The starting design is an 87-residue minibinder set against an initiator NS1 family protein from Rhodopirellula sp. JC737, possibly just one domain of it.

Target: MPAEATDALRNGSAFELLSLDPSYLDAEQRPNDFHNWNTLGATPVSRDDRTKIAELLIASVPENPGAIAACFNPRHGIRVVHDNQQFDFVICFECLQIYWYIDDEKQPTILTSGSPLPAFNGILRGASIPLADPA

Starting design: VELYYLNKDEMIVVLEGVLARLPGLANTPRGKRLARSIEKLKAEGDGEHLAAVADVIQEFLSSPYRRAFVEAFREAYAEDEARKARQ

Predicted structure:
Amino acid sequence: MPAEATDALRNGSAFELLSLDPSYLDAEQRPNDFHNWNTLGATPVSRDDRTKIAELLIASVPENPGAIAACFNPRHGIRVVHDNQQFDFVICFECLQIYWYIDDEKQPTILTSGSPLPAFNGILRGASIPLADPA
Amino acid sequence: VELYYLNKDEMIVVLEGVLARLPGLANTPRGKRLARSIEKLKAEGDGEHLAAVADVIQEFLSSPYRRAFVEAFREAYAEDEARKARQ
């Protein structure tokens, strides 16, 4: 994982976890508030929970099997503020890809694994945030 | 939603098959960028180059060419799977 992404995930503030709808919708049907994906809900995350999912996500990058899916169906997002910049992560665990942005500027895609998925969903369920339908 | 998990070698074969099926798309700036990304993946062969290819694929998936790209990808993938089964 790029050092800037790692630093933001570990040390940033205002850490939010988002549940995203991977359905493709026209802009008029999507009150788009997370990089063209409709948000089903968002929750602030406790210090212990953010440390858990941040370290799981960072560790998932070297676990990538040297393969990806040729699709993008993101169901999770992270927003965090670090060094007065907004860091956004659009995560497709199914597709093994992370799109990320610094102040809305797209950065090179990060390849990942699906291993953090249960922990992300556990936090969202605990906050009563709806999840998109499984693939 | 169909998922095709492709490693470097499979991605190269399939995406070259896509460009061959869509010569009009291949001649666009975006198609030329895809061809260049494939050549870099061939030459260097690491995860960063696979991620760069994924970025260009997403540009097609977010463009008016989405349907044509997906259909060509499915066909190229099926052809490569059939080829591998004969080996």
């Amino acid at each position: 994982m790029p050092a800037e992404a790692t630093d933001a995930l570990r040390n940033g503030s205002a850490f939010e976890l988002l549940s995203l709808d991977p359905s493709y919708l026209d802009a008029e049907q999507r009150p788009n508030d997370f990089h063209n994906w409709n948000t089903l809900g968002a929750t602030p995350v406790s210090r212990d929970d953010r440390t858990k999912i941040a370290e799981l996500l960072i560790a998932s990058v070297p676990e990538n099997p040297g393969a990806i899916a040729a699709c993008f169906n993101p169901r999770h997002g992270i927003r965090v503020v670090h060094d007065n910049q907004q860091f956004d992560f659009v995560i497709c665990f199914e597709c093994l890809q992370i799109y990320w942005y610094i102040d809305d500027e797209k950065q090179p895609t990060i390849l990942t694994s699906g291993s953090p998925l249960p922990a992300f969903n556990g936090i969202l369920r605990g906050a009563s945030i709806p999840l998109a339908d499984p693939a | 939603v169909e998922l095709y998990y492709l490693n470097k070698d499979e991605m190269i074969v399939v995406l070259e098959g896509v460009l061959a099926r869509l010569p009009g798309l291949a001649n666009t700036p975006r198609g030329k960028r895809l061809a260049r990304s494939i050549e870099k993946l061939k030459a260097e062969g690491d995860g960063e180059h696979l991620a760069a290819v994924a970025d260009v694929i997403q540009e097609f998936l977010s463009s008016p060419y989405r349907r044509a790209f997906v259909e060509a990808f499915r066909e190229a993938y099926a052809e490569d799977e059939a080829r591998k089964a004969r080996q």

The binder's N-terminal loop lies along a target loop, with Leu6 hydrogen-bonded backbone to backbone with target Ile68, and Leu3 and Tyr5 resting nearby. From helix 4, binder Leu50 sits against target Ala67, Ile68 and Leu111, while binder Asp55 forms a salt bridge with target Lys106 and hydrogen bonds with target Thr109. From helix 5, binder Phe73 covers target Ala70.

All structures here, and all verdicts on whether binding rises, falls or holds, come from computation rather than measurement. Each trial mutates the baseline, the best binder so far.

## Trial 1

How does Gly47→Asn fare against the target, compared with the starting design?

Result: It is predicted to fare better. Gly47, in helix 4, only grazes target Leu111, whereas Asn rests against it. Adding a side chain probably fills spare room there. Asn47 joins the baseline.

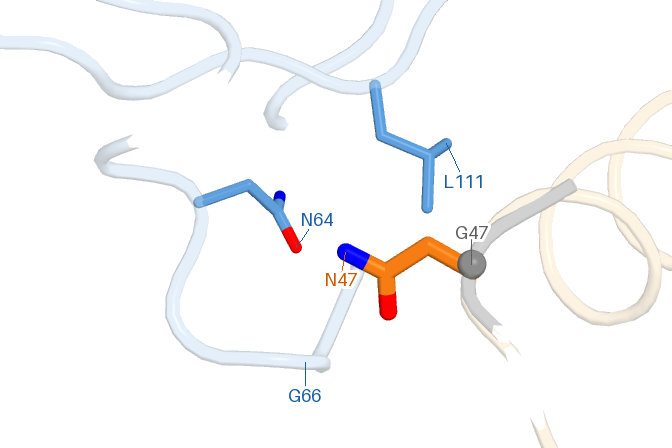
Gly47→Asn near target Asn64, Gly66 and Leu111, with the old residue gray, the new one orange and the target's residues blue. Here and below, any dashes link polar atoms that lie close in one sampled model; the text goes by what most predictions agree on, which may be fewer bonds.

## Trial 2

Does Leu6→Arg + Asn7→Arg give the target a stronger predicted partner?

Result: No, a far weaker one, with no reliable modelled placement. In the baseline, Leu6 makes the backbone bond to target Ile68, and Asn7 skims target Gly66 and Ala67. Long, charged side chains may suit this small-residue, largely nonpolar loop poorly, though either mutation could be responsible. The baseline stands.

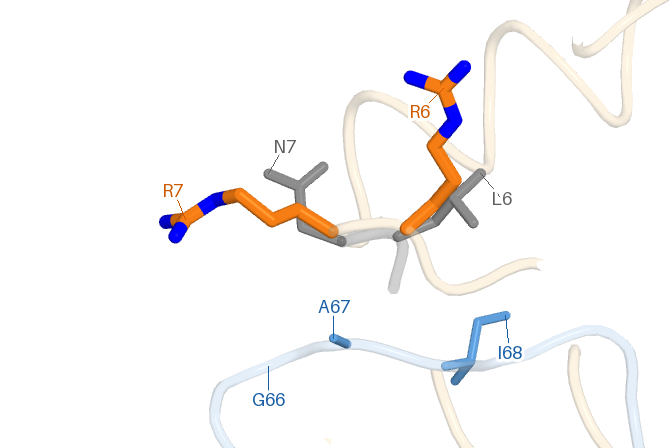
Leu6→Arg + Asn7→Arg beside target Gly66, Ala67 and Ile68.

## Trial 3

True or false: Asn47→Trp + Leu50→Ala costs the binder some predicted binding.

Result: True, a great deal, and the binder finds no dependable position. Both baseline residues touch target Leu111 from helix 4, and Leu50 also reaches target Ala67 and Ile68. Ala may leave a hollow in this hydrophobic patch, or Trp may crowd it. Neither is kept.

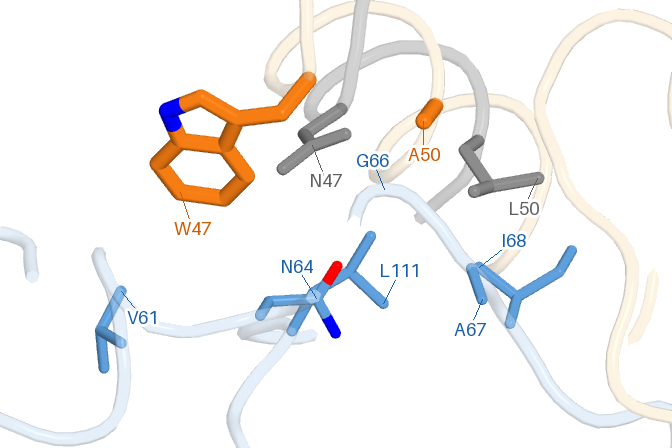
Asn47→Trp + Leu50→Ala near target Ala67, Ile68 and Leu111.

## Trial 4

Should I prioritize Asn7→Tyr + Phe73→His when choosing binders to make?

Result: No; predicted binding falls sharply, and the docking becomes uncertain. Tyr puts a large ring where Asn7 just brushes target Gly66 and Ala67. His puts a polar ring where Phe73 covers the methyl group of target Ala70. Either could be a mismatch, and both are dropped.

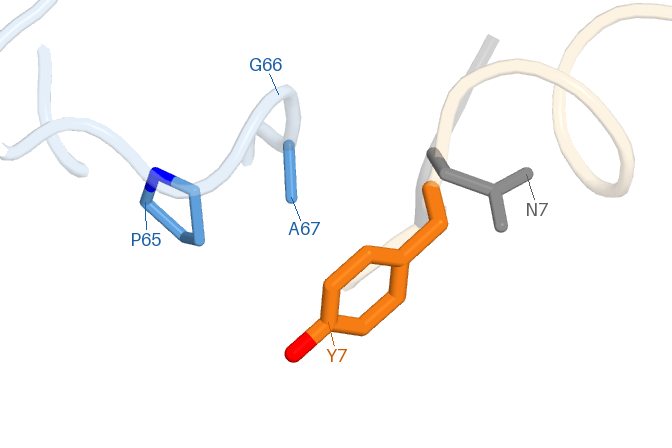
Asn7→Tyr beside target Pro65, Gly66 and Ala67.

## Trial 5

Is Tyr5→Ile favourable or unfavourable for predicted binding?

Result: Favourable. In the N-terminal loop, Tyr5 lies against target Ala69 and Leu96 and hydrogen-bonds to the backbone of target Glu94. Ile gives up that bond, keeps the nonpolar contacts and adds target Ile68. A compact hydrophobic fit seems to be worth more here than the hydrogen bond. Ile5 is carried forward.

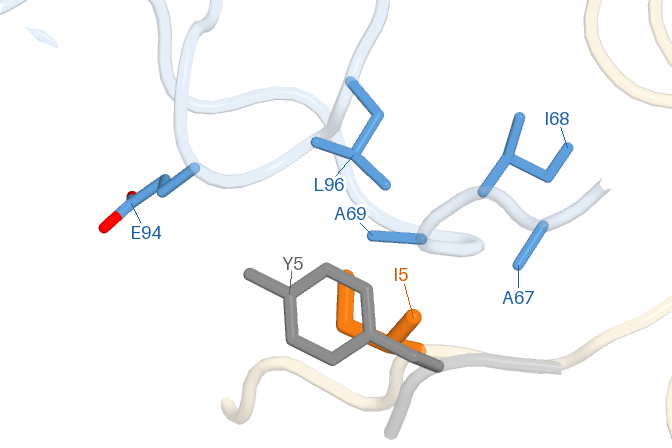
Tyr5→Ile among target Ile68, Ala69, Glu94 and Leu96.

## Trial 6

How does Met11→Leu compare with the baseline?

Result: It is predicted to fare worse. Both side chains reach target Ile68 from helix 1, but with Leu, binder Ile5 loses its contact with target Ala69. The unbranched, flexible Met may let its neighbours settle more comfortably. Met11 stays.

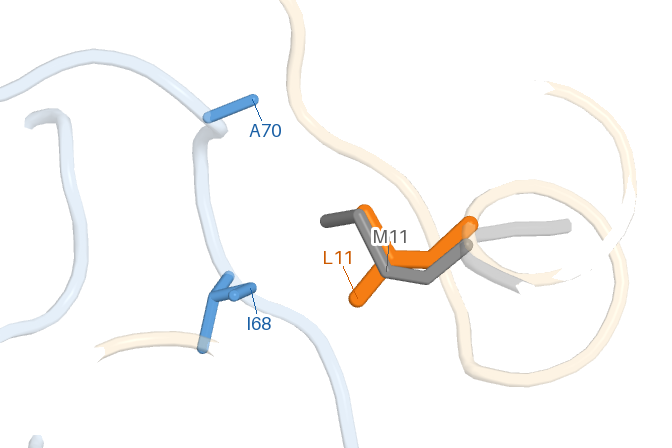
Met11→Leu beside target Ile68 and Ala70.

## Trial 7

Is Glu2→Ile + Asn47→Gln expected to make a stronger partner for the target?

Result: No, a weaker one is predicted. Glu2, near the binder's N-terminus, grazes target Cys71, while Ile makes no lasting contact. Gln47 meets target Leu111 just as Asn does. These small differences do not explain the loss, and the baseline is unchanged.

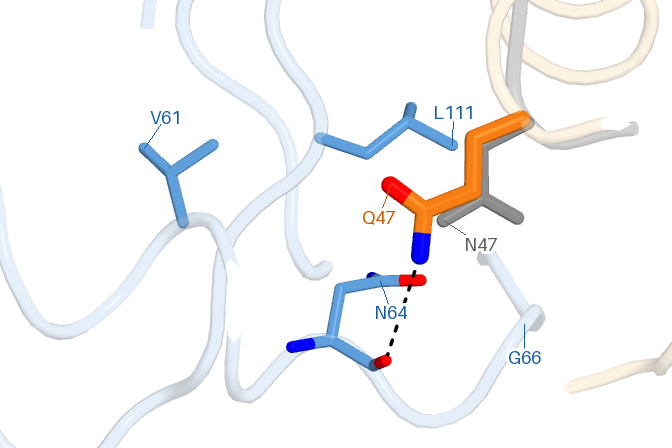
Asn47→Gln near target Asn64, Gly66 and Leu111.

## Trial 8

True or false: Tyr4→Glu reduces predicted binding.

Result: False; predicted binding rises. Tyr and Glu alike only skim target Ile68, Ala69 and Ala70, so the effect is probably indirect. The surrounding loop shifts: binder Val1 gains a backbone hydrogen bond to target Asn73, and binder Leu3 trades target Glu94 for Ala70. The gain comes even though binder Glu2 now sits near the like-charged target Glu94. Glu4 enters the baseline.

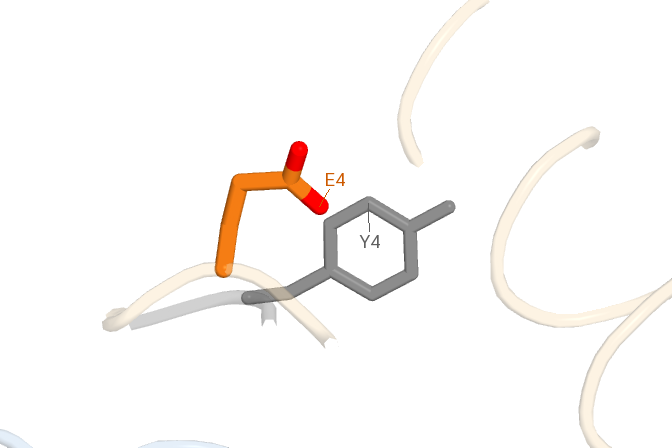
Tyr4→Glu, with no target residue close enough to be drawn.

## Trial 9

Does Leu3→Lys + Ala54→Val deserve priority?

Result: No; predicted binding drops steeply. Lys3 keeps target Cys71 and forms a salt bridge with target Glu94, but leaves target Ala70. In helix 4, Val54 presses on target Ile68 and Gln97, which Ala hardly reaches. Meanwhile, binder Val1 loses its bond to target Asn73, and binder Ile5 slips off target Ala67. The new contacts may come at the price of the loop's fit. Both mutations are discarded.

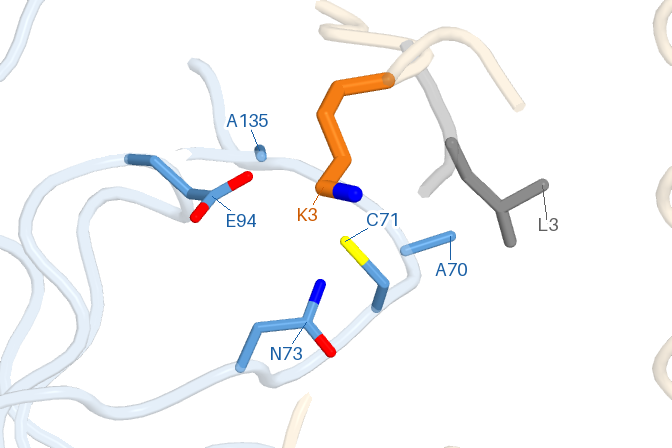
Leu3→Lys near target Ala70, Cys71, Asn73 and Glu94.

## Trial 10

Is Glu4→Ile + Phe73→Asp favourable or unfavourable in the prediction?

Result: Strongly unfavourable. Ile4 stays as marginal to the interface as Glu, while Asp73 keeps only a faint touch on target Ala70, which Phe covers. Binder Leu3 also leaves that alanine, and binder Val1 loses its bond to target Asn73. Replacing hydrophobic cover with a charge is a plausible cause, but Ile4 may contribute. The baseline holds.

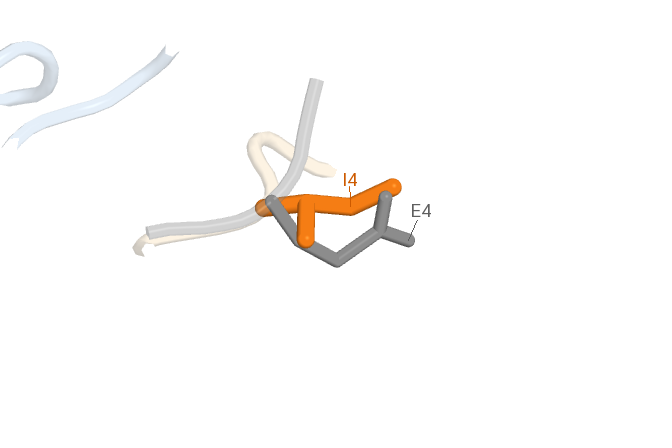
Glu4→Ile, with no target residue near enough to show.

## Trial 11

How does the Glu4→Ser variant fare?

Result: Its predicted binding is worse. Like Glu, Ser only brushes target Ile68, Ala69 and Ala70. Binder Asp55 even regains a hydrogen bond to the backbone of target Thr109, so the contacts do not account for the decline. Glu4 remains.

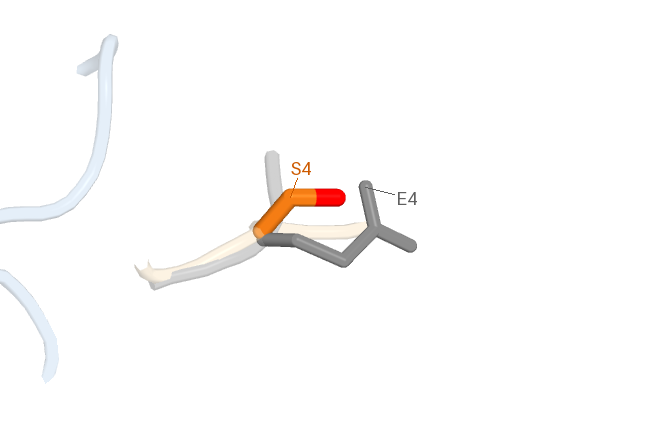
Glu4→Ser, with no target residue within drawing range.

## Trial 12

Does Glu4→Asp offer the target a stronger predicted partner?

Result: No, a weaker one. Asp keeps the charge and the glancing contacts, and binder Asp55 again bonds to the backbone of target Thr109. However, binder Val1 loses its bond to target Asn73, and binder Met11 leaves target Ala70. Negative charge alone seems insufficient; Glu's length may help shape the loop. Glu4 is retained.

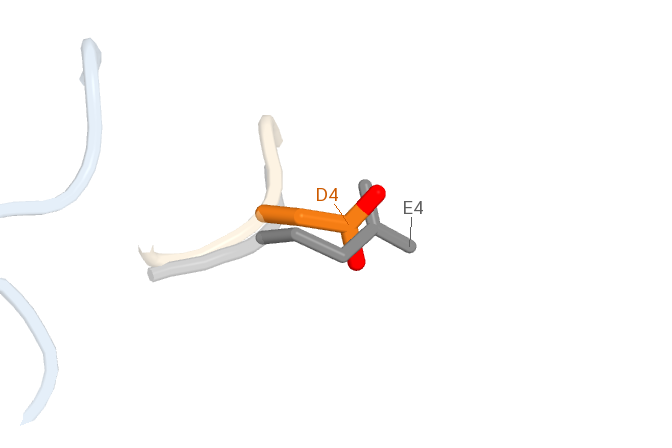
Glu4→Asp, with no target residue close enough to appear.

## Trial 13

True or false: Lys42→Arg + Gln58→Ala weakens predicted binding.

Result: False; it gains predicted binding. Position 42, in helix 3, has no steady target contact with either residue. Ala58 rests on target Tyr99, as Gln does. Binder Asp55 settles against target Thr109 and bonds to its backbone, while binder Ile5 loses target Ala69. A smaller residue may help helix 4 seat, but that backbone bond also appears in weaker-ranked variants, and neither mutation is tested alone. Both join the baseline.

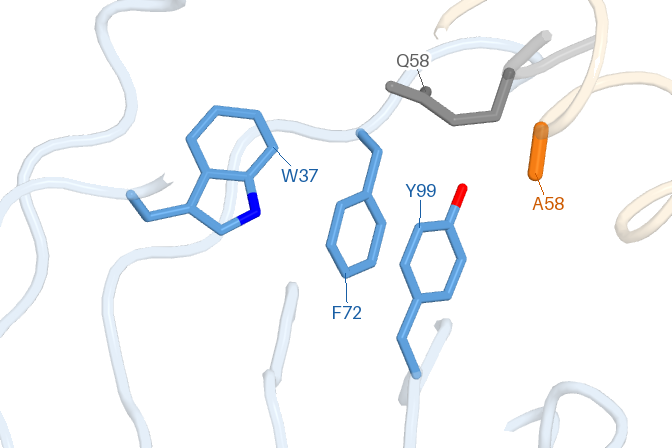
Gln58→Ala near target Trp37, Phe72 and Tyr99.

## Trial 14

Should Asp46→Thr + Phe73→Leu be a priority to make?

Result: Yes; predicted binding rises. Loop position 46 stays clear of the target, while Leu73 reaches target Cys71 as well as Ala70. Binder Tyr77 gains a hydrogen bond to the backbone of target Ala70, and binder Ile5 picks up target Ala69 and Cys95. Hydrogen bonds from binder Val1 to target Asn73 and binder Asn47 to target Asn64 are lost. Leu may fit this nonpolar spot more snugly than Phe, though Thr46 could share the credit. Both are carried forward.

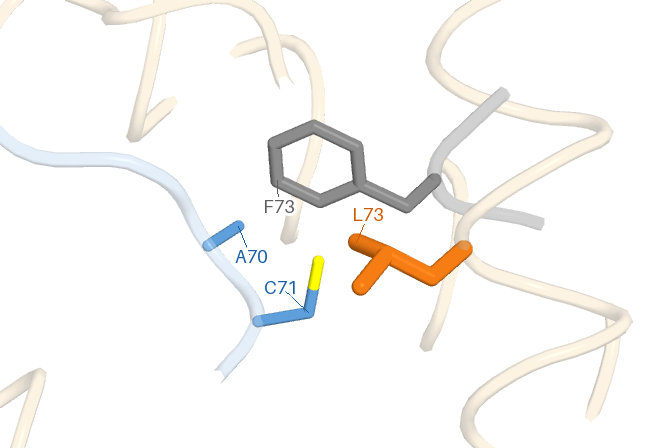
Phe73→Leu against target Ala70 and Cys71.

## Trial 15

Is Leu6→Tyr + Arg66→His predicted to be favourable or unfavourable?

Result: Unfavourable. Tyr6 keeps the backbone bond to target Ile68 and adds contact with target Ala69 and Ala70. His66, in helix 5, lies against target Tyr24 as Arg does. But binder Tyr77 loses its hold on target Ala70, and binder Leu3 leaves target Cys71. The new Tyr ring may displace its neighbours, although His66 cannot be ruled out. Neither is adopted.

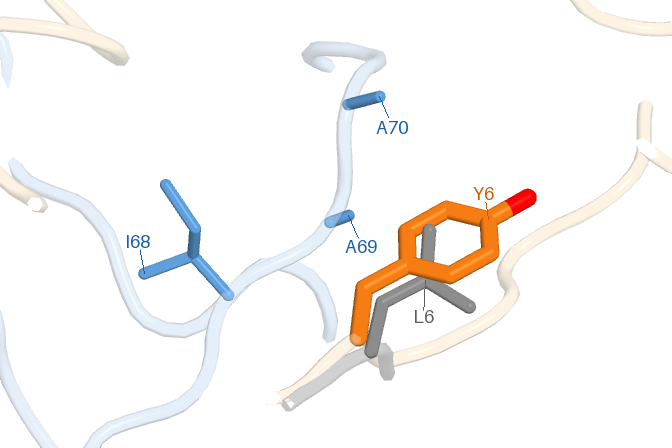
Leu6→Tyr beside target Ile68, Ala69 and Ala70.

## Trial 16

How does Leu50→Gly + Phe69→Asp fare against the baseline?

Result: It is predicted to fare far worse, with no trustworthy binding arrangement. Gly removes the side chain spanning target Gly66, Ala67, Ile68 and Leu111, and can loosen a helix. Phe69 hardly meets target Ala70, but a charge in its place might unsettle helix 5. The baseline stays.

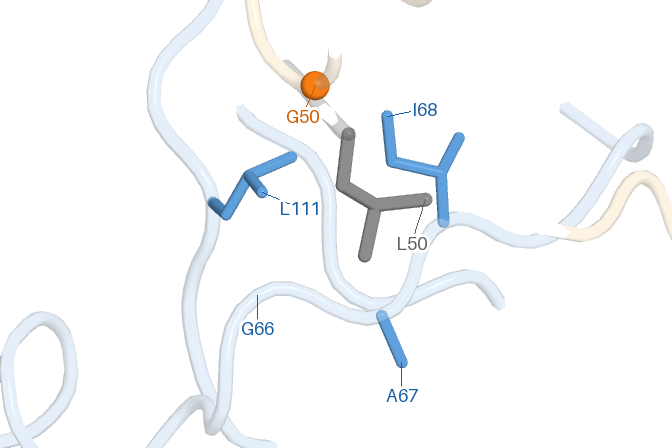
Leu50→Gly near target Gly66, Ala67, Ile68 and Leu111.

## The resulting design and what the target wants

The best design comes from trial 14 and carries Tyr4→Glu + Tyr5→Ile + Lys42→Arg + Asp46→Thr + Gly47→Asn + Gln58→Ala + Phe73→Leu. Its predicted binding is far better than the starting design's, and its interface is modelled with confidence.

Final design: VELEILNKDEMIVVLEGVLARLPGLANTPRGKRLARSIEKLRAEGTNEHLAAVADVIAEFLSSPYRRAFVEALREAYAEDEARKARQ

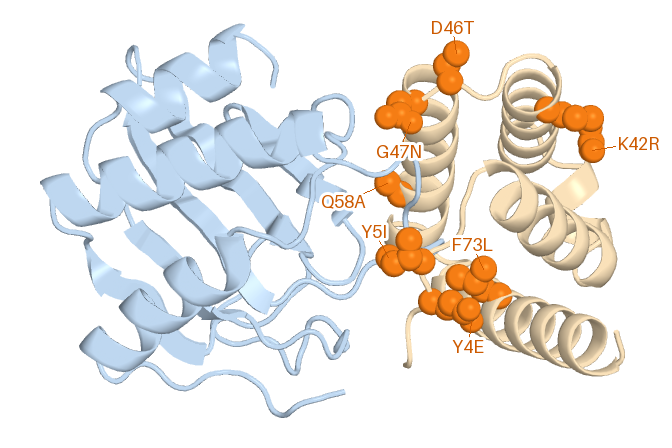
The whole final complex, with the target pale blue, the binder pale orange and side chains that differ from the start as orange spheres.

The predictions favor close, mostly aliphatic cover of the target loop from Gly66 to Cys71. Binder Ile5, Met11 and Leu50 surround target Ile68, and binder Leu6 bonds to its backbone. Binder Leu3 and Leu73 meet target Cys71, while binder Tyr77 bonds to the backbone of target Ala70. Single mutations support Ile over Tyr at binder position 5, Met over Leu at 11, Asn over Gly at 47, and Glu over Tyr, Ser or Asp at 4.

Around this core, the favored design pairs Asp55 with target Lys106 and Thr109, and Arg67 with target Asp26, though neither binder residue is varied. A small Ala58 suffices against target Tyr99.

The predictions discourage shrinking binder Leu50, placing polar or charged residues at binder position 73, and adding bulk at binder positions 6 and 7, although that evidence comes from paired mutations. They also disfavor gaining a salt bridge or extra contact at the expense of the existing fit along the target loop.